We began with a protein of the PH (pleckstrin homology) domain-containing family from Bacillaceae, possibly just one domain of the full protein, and a small binder of 66 residues meant to sit against it. Every verdict you will hear condenses how a structure prediction model saw the interface, and none of them is a laboratory result.

The target chain was this: MLSKKQALAGIQQHLIVDEIIEDSIMTHYKAESGFSGLAGNASTSGVPVKGVLASTNLRILFYGELAQELPVFREVYYKDVTDIKEKKEPFALFKSIPVYIISHKDRDTFTSRGYPDELTKLQAFFKKVQDNHLKQEENI

The binder we started from was this: NELKEIEKVAKLYTKGFKSVKKFVKKNYNKGFTEDELEDDIEKLNNYKDEIKYLKEQIKELKKALQ

A model of the two together, with the target as the first chain:
Amino acid sequence: MLSKKQALAGIQQHLIVDEIIEDSIMTHYKAESGFSGLAGNASTSGVPVKGVLASTNLRILFYGELAQELPVFREVYYKDVTDIKEKKEPFALFKSIPVYIISHKDRDTFTSRGYPDELTKLQAFFKKVQDNHLKQEENI
Amino acid sequence: NELKEIEKVAKLYTKGFKSVKKFVKKNYNKGFTEDELEDDIEKLNNYKDEIKYLKEQIKELKKALQ
């Protein structure tokens, strides 16, 4: 698992000219189809990857580590986002917890795993993204 | 299937934890300070938290199967 500093360094390597990070948080990424290359061909749905979720002036980025030396990188340009929504998903001892799903040509899900501080940060992160970059997309 | 996959991930994270712990211990013995190892110590704590989470999920799944 990367530190925040190491995950931000991973984000920085993917930035292009004049691209700036506007916000960043530590959160957990859930692959819809799982991670097949590391744990074999088995689905890993429900096993989150810890990393940094960042917003820039151009796109949403995620950088984390599934296992030592196995990076997970996700990107979605704001122009390609069709929807961002909060959904409640089943959680172990609790009825459900909110998760955030970015819909584009694929789906990327982010979860707090029920930690209140992470959930608050995740909610604030997506509120900023919606307000700053996606209001016009929601009206279409 | 979910239990088997989570157990695989728990094993994988445990290997990663041991590797980073060995690295931190080695460099601490060489005279590196905690400040100089801050990122690697954070990695250890992240592995520790994730392993704890996975162990709780394994417990809950095993209980549900009984």

That starting design was modelled as two helices joined by a short connection. The first ran through the early part of the chain, and the second, longer one filled most of the remainder. How it sat on the target was an open question, because the model gave no placement it was confident in. It was our first current lead, and we had no trustworthy contacts to read from it.

The first variant put arginine in place of Glu50, in the binder's second helix. What Glu50 touched was unknown, for the reason just given. The substitution was predicted to be deleterious, and the current lead stayed as it was. Arginine had no dependable contacts either. The change swapped a negative side chain for a longer, positive one, but nothing in the model showed why that hurt.

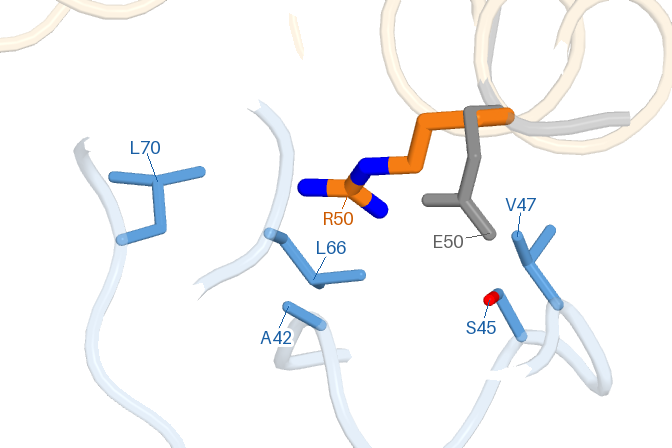
Arginine in place of Glu50, with the old side chain in gray, the new one in orange and the target's Ala42, Ser45, Val47, Leu66 and Leu70 in blue; the old binder is laid onto the new pose. These views use one predicted model apiece and draw its polar contacts as dashes; the text goes by what most predictions agree on, which may be fewer bonds.

Next came four substitutions together, all in the second helix: alanine in place of Glu42, glutamate in place of Lys43, arginine in place of Glu50 and leucine in place of Tyr53. None of the old residues had a known partner. As a set they were predicted to be deleterious, and we kept the lead. Again no placement could be trusted, and since the four moved together, no single one could be blamed.

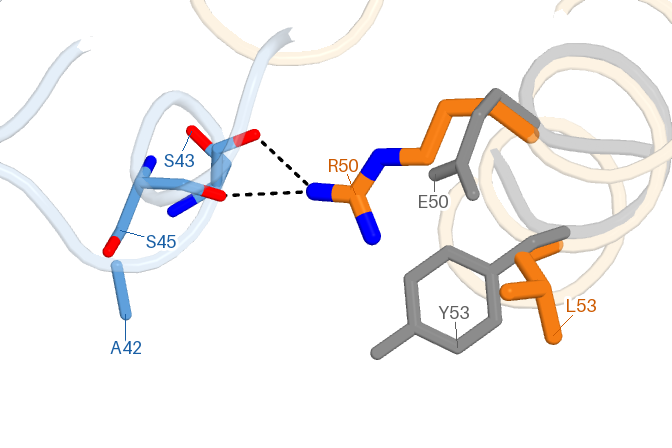
Arginine in place of Glu50 and leucine in place of Tyr53, near the target's Ala42, Ser43 and Ser45, with the old binder laid onto the new pose.

We returned to Glu50 alone, this time with lysine in its place. The starting contacts were still unreadable. The prediction was deleterious once more, and the lead did not change. Lysine gained no reliable contact. Both positive residues had now fared worse than glutamate here, which suggested that this position preferred a negative charge.

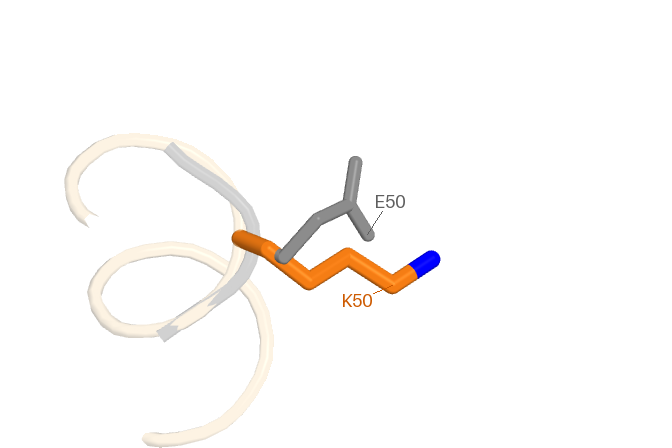
Lysine in place of Glu50, with the old binder laid onto the new pose and no target residue close enough to be drawn.

Another variant placed tyrosine in place of Lys43, also in the second helix, where lysine's role was equally unclear. This too was predicted to be deleterious, so the lead stood. Tyrosine brought an aromatic ring and gave up a positive charge, but without a confident placement the contacts could not say which mattered.

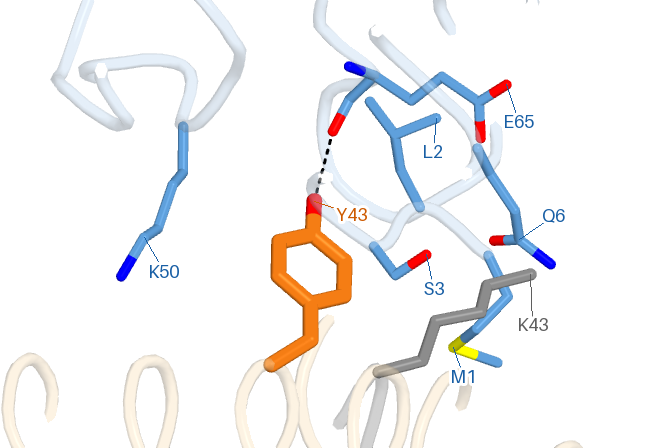
Tyrosine in place of Lys43, near the target's Met1, Leu2, Ser3, Gln6, Lys50 and Glu65.

One position earlier, we tried threonine in place of Glu42, a residue whose contacts were likewise unresolved. The model called the substitution deleterious, and we did not carry it forward. Threonine is smaller and uncharged, and it settled into no trustworthy position.

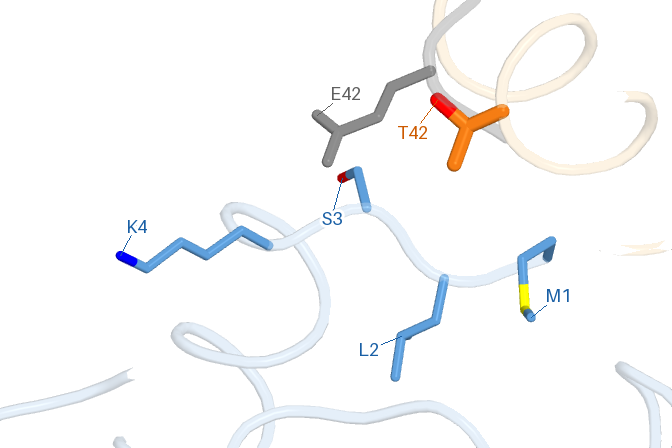
Threonine in place of Glu42, near the target's Met1, Leu2, Ser3 and Lys4.

The same residue was then changed to arginine in place of Glu42, from the same uninformative starting point. Deleterious was again the prediction, and the lead was unchanged. Arginine showed no dependable contacts. Threonine and arginine differ in size and charge, but both remove the acid, so losing the negative charge was a plausible common cause.

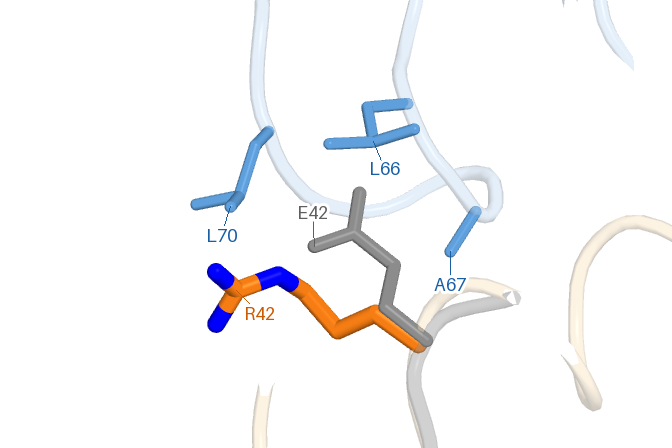
Arginine in place of Glu42, near the target's Leu66, Ala67 and Leu70, with the old binder laid onto the new pose.

A second group of four spanned both helices: leucine in place of Ile6 and glutamate in place of Lys8 in the first, then glutamate in place of Asn46 and asparagine in place of Tyr47 in the second. None had a contact we could rely on. Together they were predicted to be deleterious and were set aside. The variant had no confident placement, and the result could not be divided among the four.

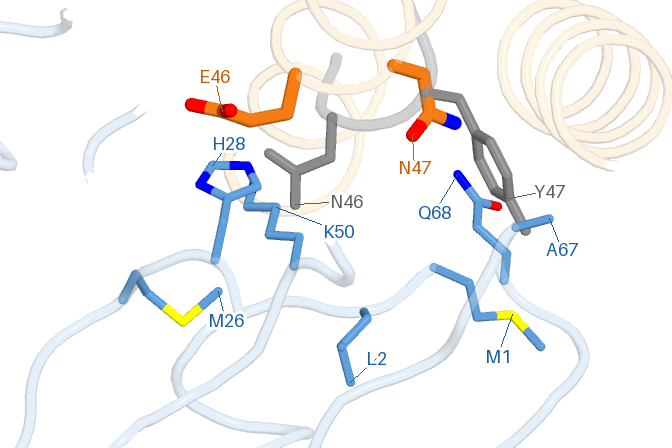
Glutamate in place of Asn46 and asparagine in place of Tyr47, near the target's Met1, Leu2, Met26, His28, Lys50, Ala67 and Gln68.

We then put tryptophan in place of Tyr53, in the second helix, where tyrosine had no readable partner. This substitution was predicted to be strongly beneficial, and it became the current lead. Trp53 rested against the target's Pro48, Arg113 and Tyr115. Its larger aromatic surface probably suited that mix of ring, proline and arginine better than tyrosine did.

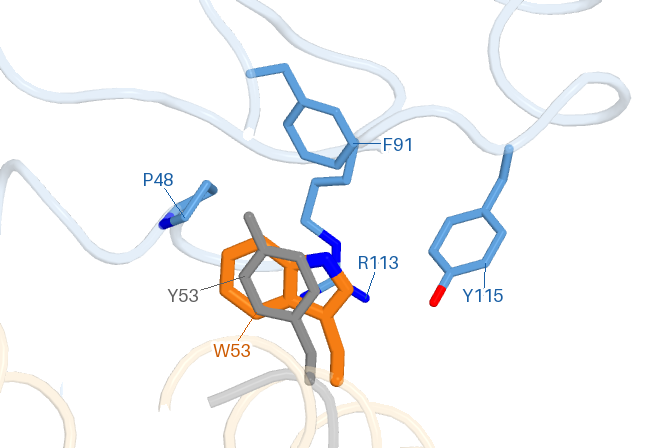
Tryptophan in place of Tyr53, near the target's Pro48, Phe91, Arg113 and Tyr115.

Turning to the first helix, the next variant had glutamate in place of Gly16. Glycine, with no side chain to offer, had made no lasting contact with the target. The substitution was predicted to be beneficial and was carried forward. Glu16 lay against the target's Gln68, and its side chain formed a hydrogen bond to that residue's backbone. The likely gain was a polar group where there had been none.

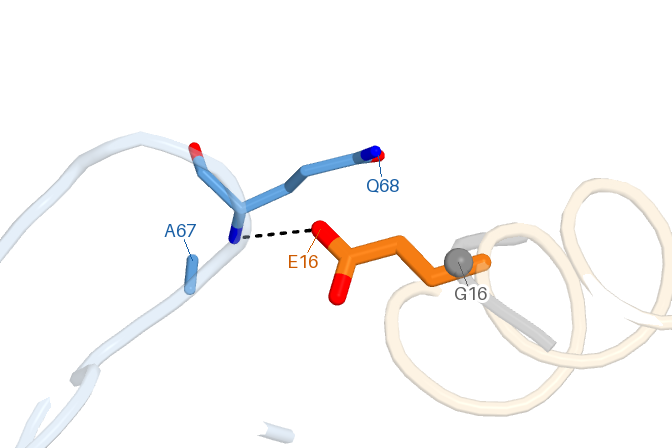
Glutamate in place of Gly16, near the target's Ala67 and Gln68.

We tested that position again with threonine in place of Glu16, which put the hydrogen bond to Gln68 at stake. The prediction was strongly deleterious, and glutamate stayed. Thr16 met the target's Ala67 instead. Elsewhere, the binder's Tyr13 lost a hydrogen bond to the backbone of Leu66, and the binder's Glu50 lost its contact and salt bridge with the target's Lys50. Threonine is shorter and uncharged, and it probably could not replace what glutamate did.

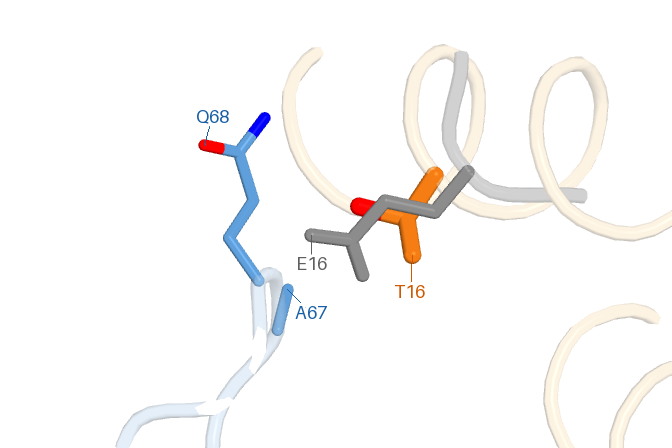
Threonine in place of Glu16, near the target's Ala67 and Gln68.

Further along the second helix came tyrosine in place of Glu56, a residue that had only grazed the target's Tyr115. This one was predicted to be neutral, and the lead was kept. Tyr56 did find company in the target's Phe91 and Ala92, but the salt bridge between the binder's Glu50 and the target's Lys50 disappeared. The two changes may have offset each other.

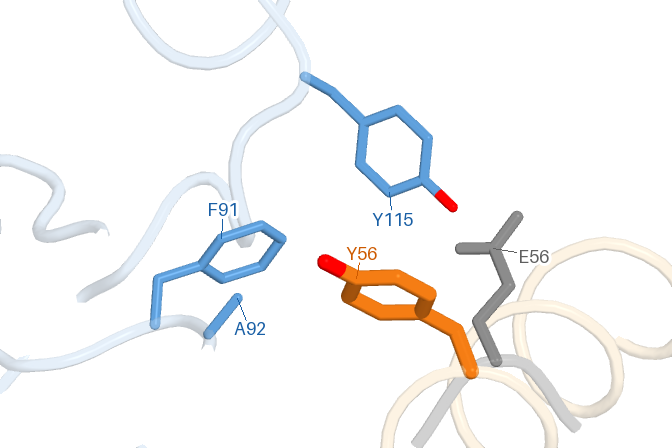
Tyrosine in place of Glu56, near the target's Phe91, Ala92 and Tyr115.

The following variant made four substitutions: valine in place of Ile6, phenylalanine in place of Tyr13, leucine in place of Asp39 and valine in place of Asp49. Ile6 had only brushed the target's Val47. Tyr13 had packed on Met1 and hydrogen-bonded to the backbone of Leu66. Asp39 had hydrogen-bonded to Ser3 and sat against Ser3, Lys5 and Gln6, while Asp49 had come lightly near Lys50 and Arg113. The set was predicted to be strongly deleterious, and none of it was kept. The confident placement was lost. Two acids and a hydroxyl had been removed at once, which may explain the damage, though not which substitution did most of it.

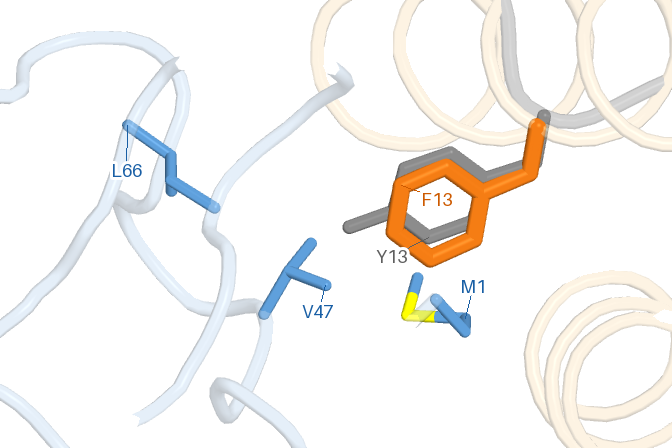
Phenylalanine in place of Tyr13, near the target's Met1, Val47 and Leu66, with the variant laid onto the earlier design's pose.

Back at position 16, we tried glutamine in place of Glu16, the residue holding the backbone of the target's Gln68. The model judged it deleterious, and the lead remained. Gln16 only skimmed Gln68, and Trp53 lost its contact with Tyr115, even though the binder's Asp39 gained a salt bridge with Lys5. Glutamine is close to glutamate in size but has no charge, so the charge itself seemed to matter here.

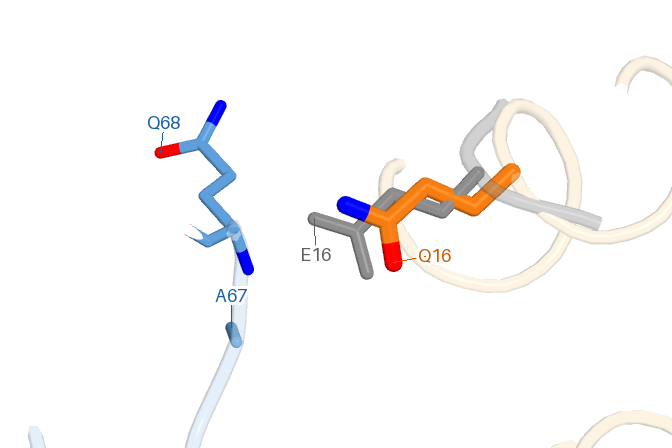
Glutamine in place of Glu16, near the target's Ala67 and Gln68.

Then came phenylalanine in place of Asn46, in the second helix. Asn46 had been busy: it packed on the target's Met1 and Lys50, and its side chain hydrogen-bonded to Lys50 and to the backbone of Leu2. The substitution was predicted to be strongly deleterious, so asparagine stayed. No confident placement survived. Phenylalanine's side chain cannot form those hydrogen bonds, and that is the simplest explanation.

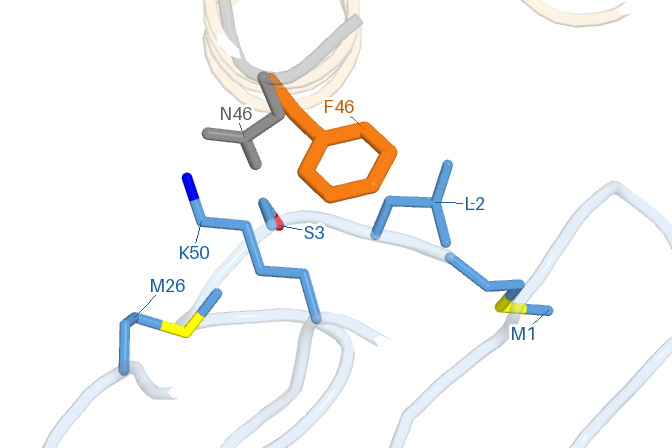
Phenylalanine in place of Asn46, near the target's Met1, Leu2, Ser3, Met26 and Lys50.

Another group of four followed: phenylalanine in place of Ile6, threonine in place of Lys8, histidine in place of Asp40 and aspartate in place of Glu60. Ile6 had brushed Val47, Asp40 had brushed Gln6, Glu60 had brushed Leu93, and Lys8 had met nothing steadily. Together they were predicted to be beneficial, and all four entered the current lead. Phe6 now packed on the target's Gly46 and Val47, while the other three new residues made no steady contact. Asp39 lost its contact with Ser3, and Lys43 lost its contact with Leu2. The broader aromatic side chain at position 6 was the visible gain, but the benefit belonged to the set.

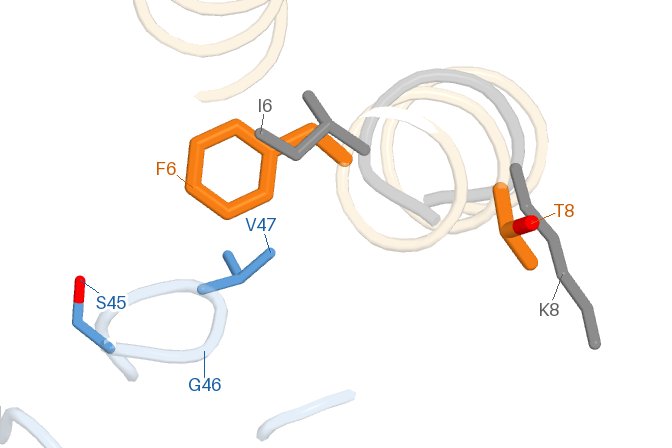
Phenylalanine in place of Ile6 and threonine in place of Lys8, near the target's Ser45, Gly46 and Val47.

We came back to position 50 with aspartate in place of Glu50. By now glutamate's work could be seen: it packed on the target's Met1 and Lys50, hydrogen-bonded to His28 and formed a salt bridge with Arg113. The substitution was predicted to be beneficial and was adopted. Asp50 kept the hydrogen bond to His28 and formed salt bridges with both Lys50 and Arg113. The binder's Asp49 also gained salt bridges with those two residues, and Phe6 reached Phe91, while Asn46 lost its hydrogen bond to Lys50. The shorter acid kept the negative charge that this positive patch appeared to favor.

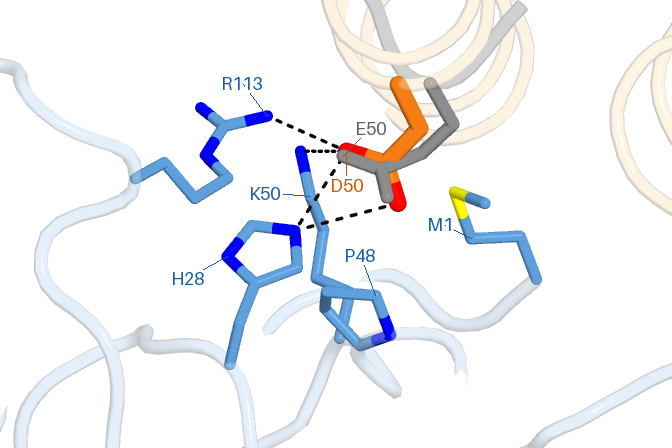
Aspartate in place of Glu50, near the target's Met1, His28, Pro48, Lys50 and Arg113.

In the first helix, we next tried glutamate in place of Phe23, which had no steady contact with the target. It was predicted to be neutral, and phenylalanine was retained. Glu23 made no steady contact either, so the interface probably had little stake in this position.

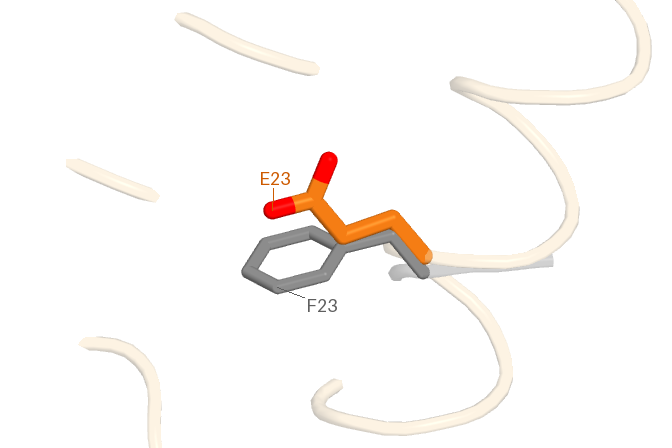
Glutamate in place of Phe23, with no target residue close enough to be drawn.

One more variant carried valine in place of Asp39, which at this stage packed on the target's Ser3. The model saw no real difference and called it neutral, so aspartate stayed. Val39 rested on Gln6 instead. One modest contact had been traded for another, which may be why little changed.

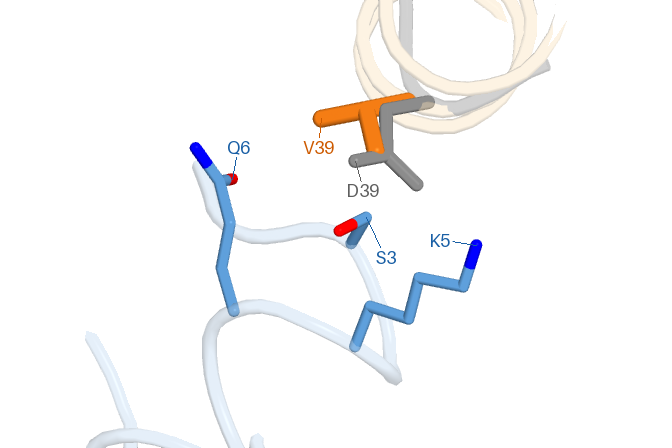
Valine in place of Asp39, near the target's Ser3, Lys5 and Gln6.

That was the last variant, and the overall best was the lead that carried aspartate at position 50. It was predicted to be far better than the starting design, and its modelled placement was confident. Its sequence was this: NELKEFETVAKLYTKEFKSVKKFVKKNYNKGFTEDELEDHIEKLNNYKDDIKWLKEQIKDLKKALQ

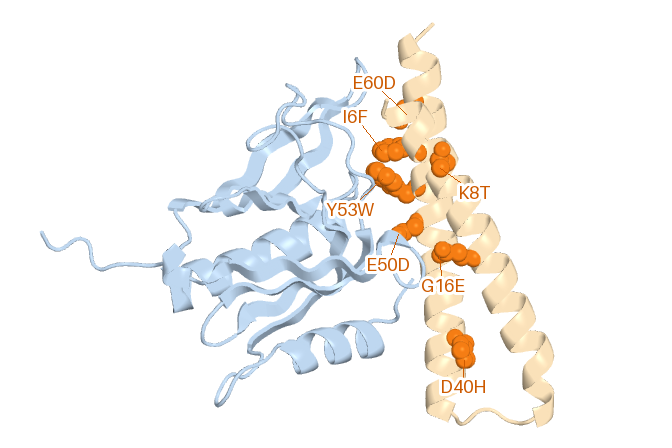
The whole final complex, with the target in pale blue, the binder in pale orange and the side chains that differ from the start as orange spheres.

So what did this target seem to want from a binder? The predictions favored a broad aromatic at position 53, where tryptophan met Pro48, Arg113 and Tyr115. They favored an acid at position 50, facing His28, Lys50 and Arg113: aspartate did better than glutamate, and lysine and arginine did worse. Asp49 shared the salt bridges to Lys50 and Arg113, though it also sat near the target's Glu118, a like charge that a designer should watch.

At position 16 they favored glutamate, holding the backbone of Gln68, over glutamine, threonine or glycine. At position 46 they favored asparagine, with its hydrogen bond to the backbone of Leu2, over phenylalanine. Glu42 also looked worth keeping, since both single replacements did worse, and in the final model it hydrogen-bonded to the backbone of Lys4. Lys43, which reached Gln6, did better than tyrosine.

Other lessons carry more doubt. Phenylalanine at position 6 lay against Val47 and Phe91 in the final model, but it arrived with three other substitutions. Tyr13, which hydrogen-bonded to the backbone of Leu66, was only ever changed as part of a set. Positions 23, 39 and 56 tolerated the single changes we tried.

What the predictions advise against is placing positive charge at position 50, removing the acid at 16 or 42, or putting a greasy ring where Asn46 makes its hydrogen bonds.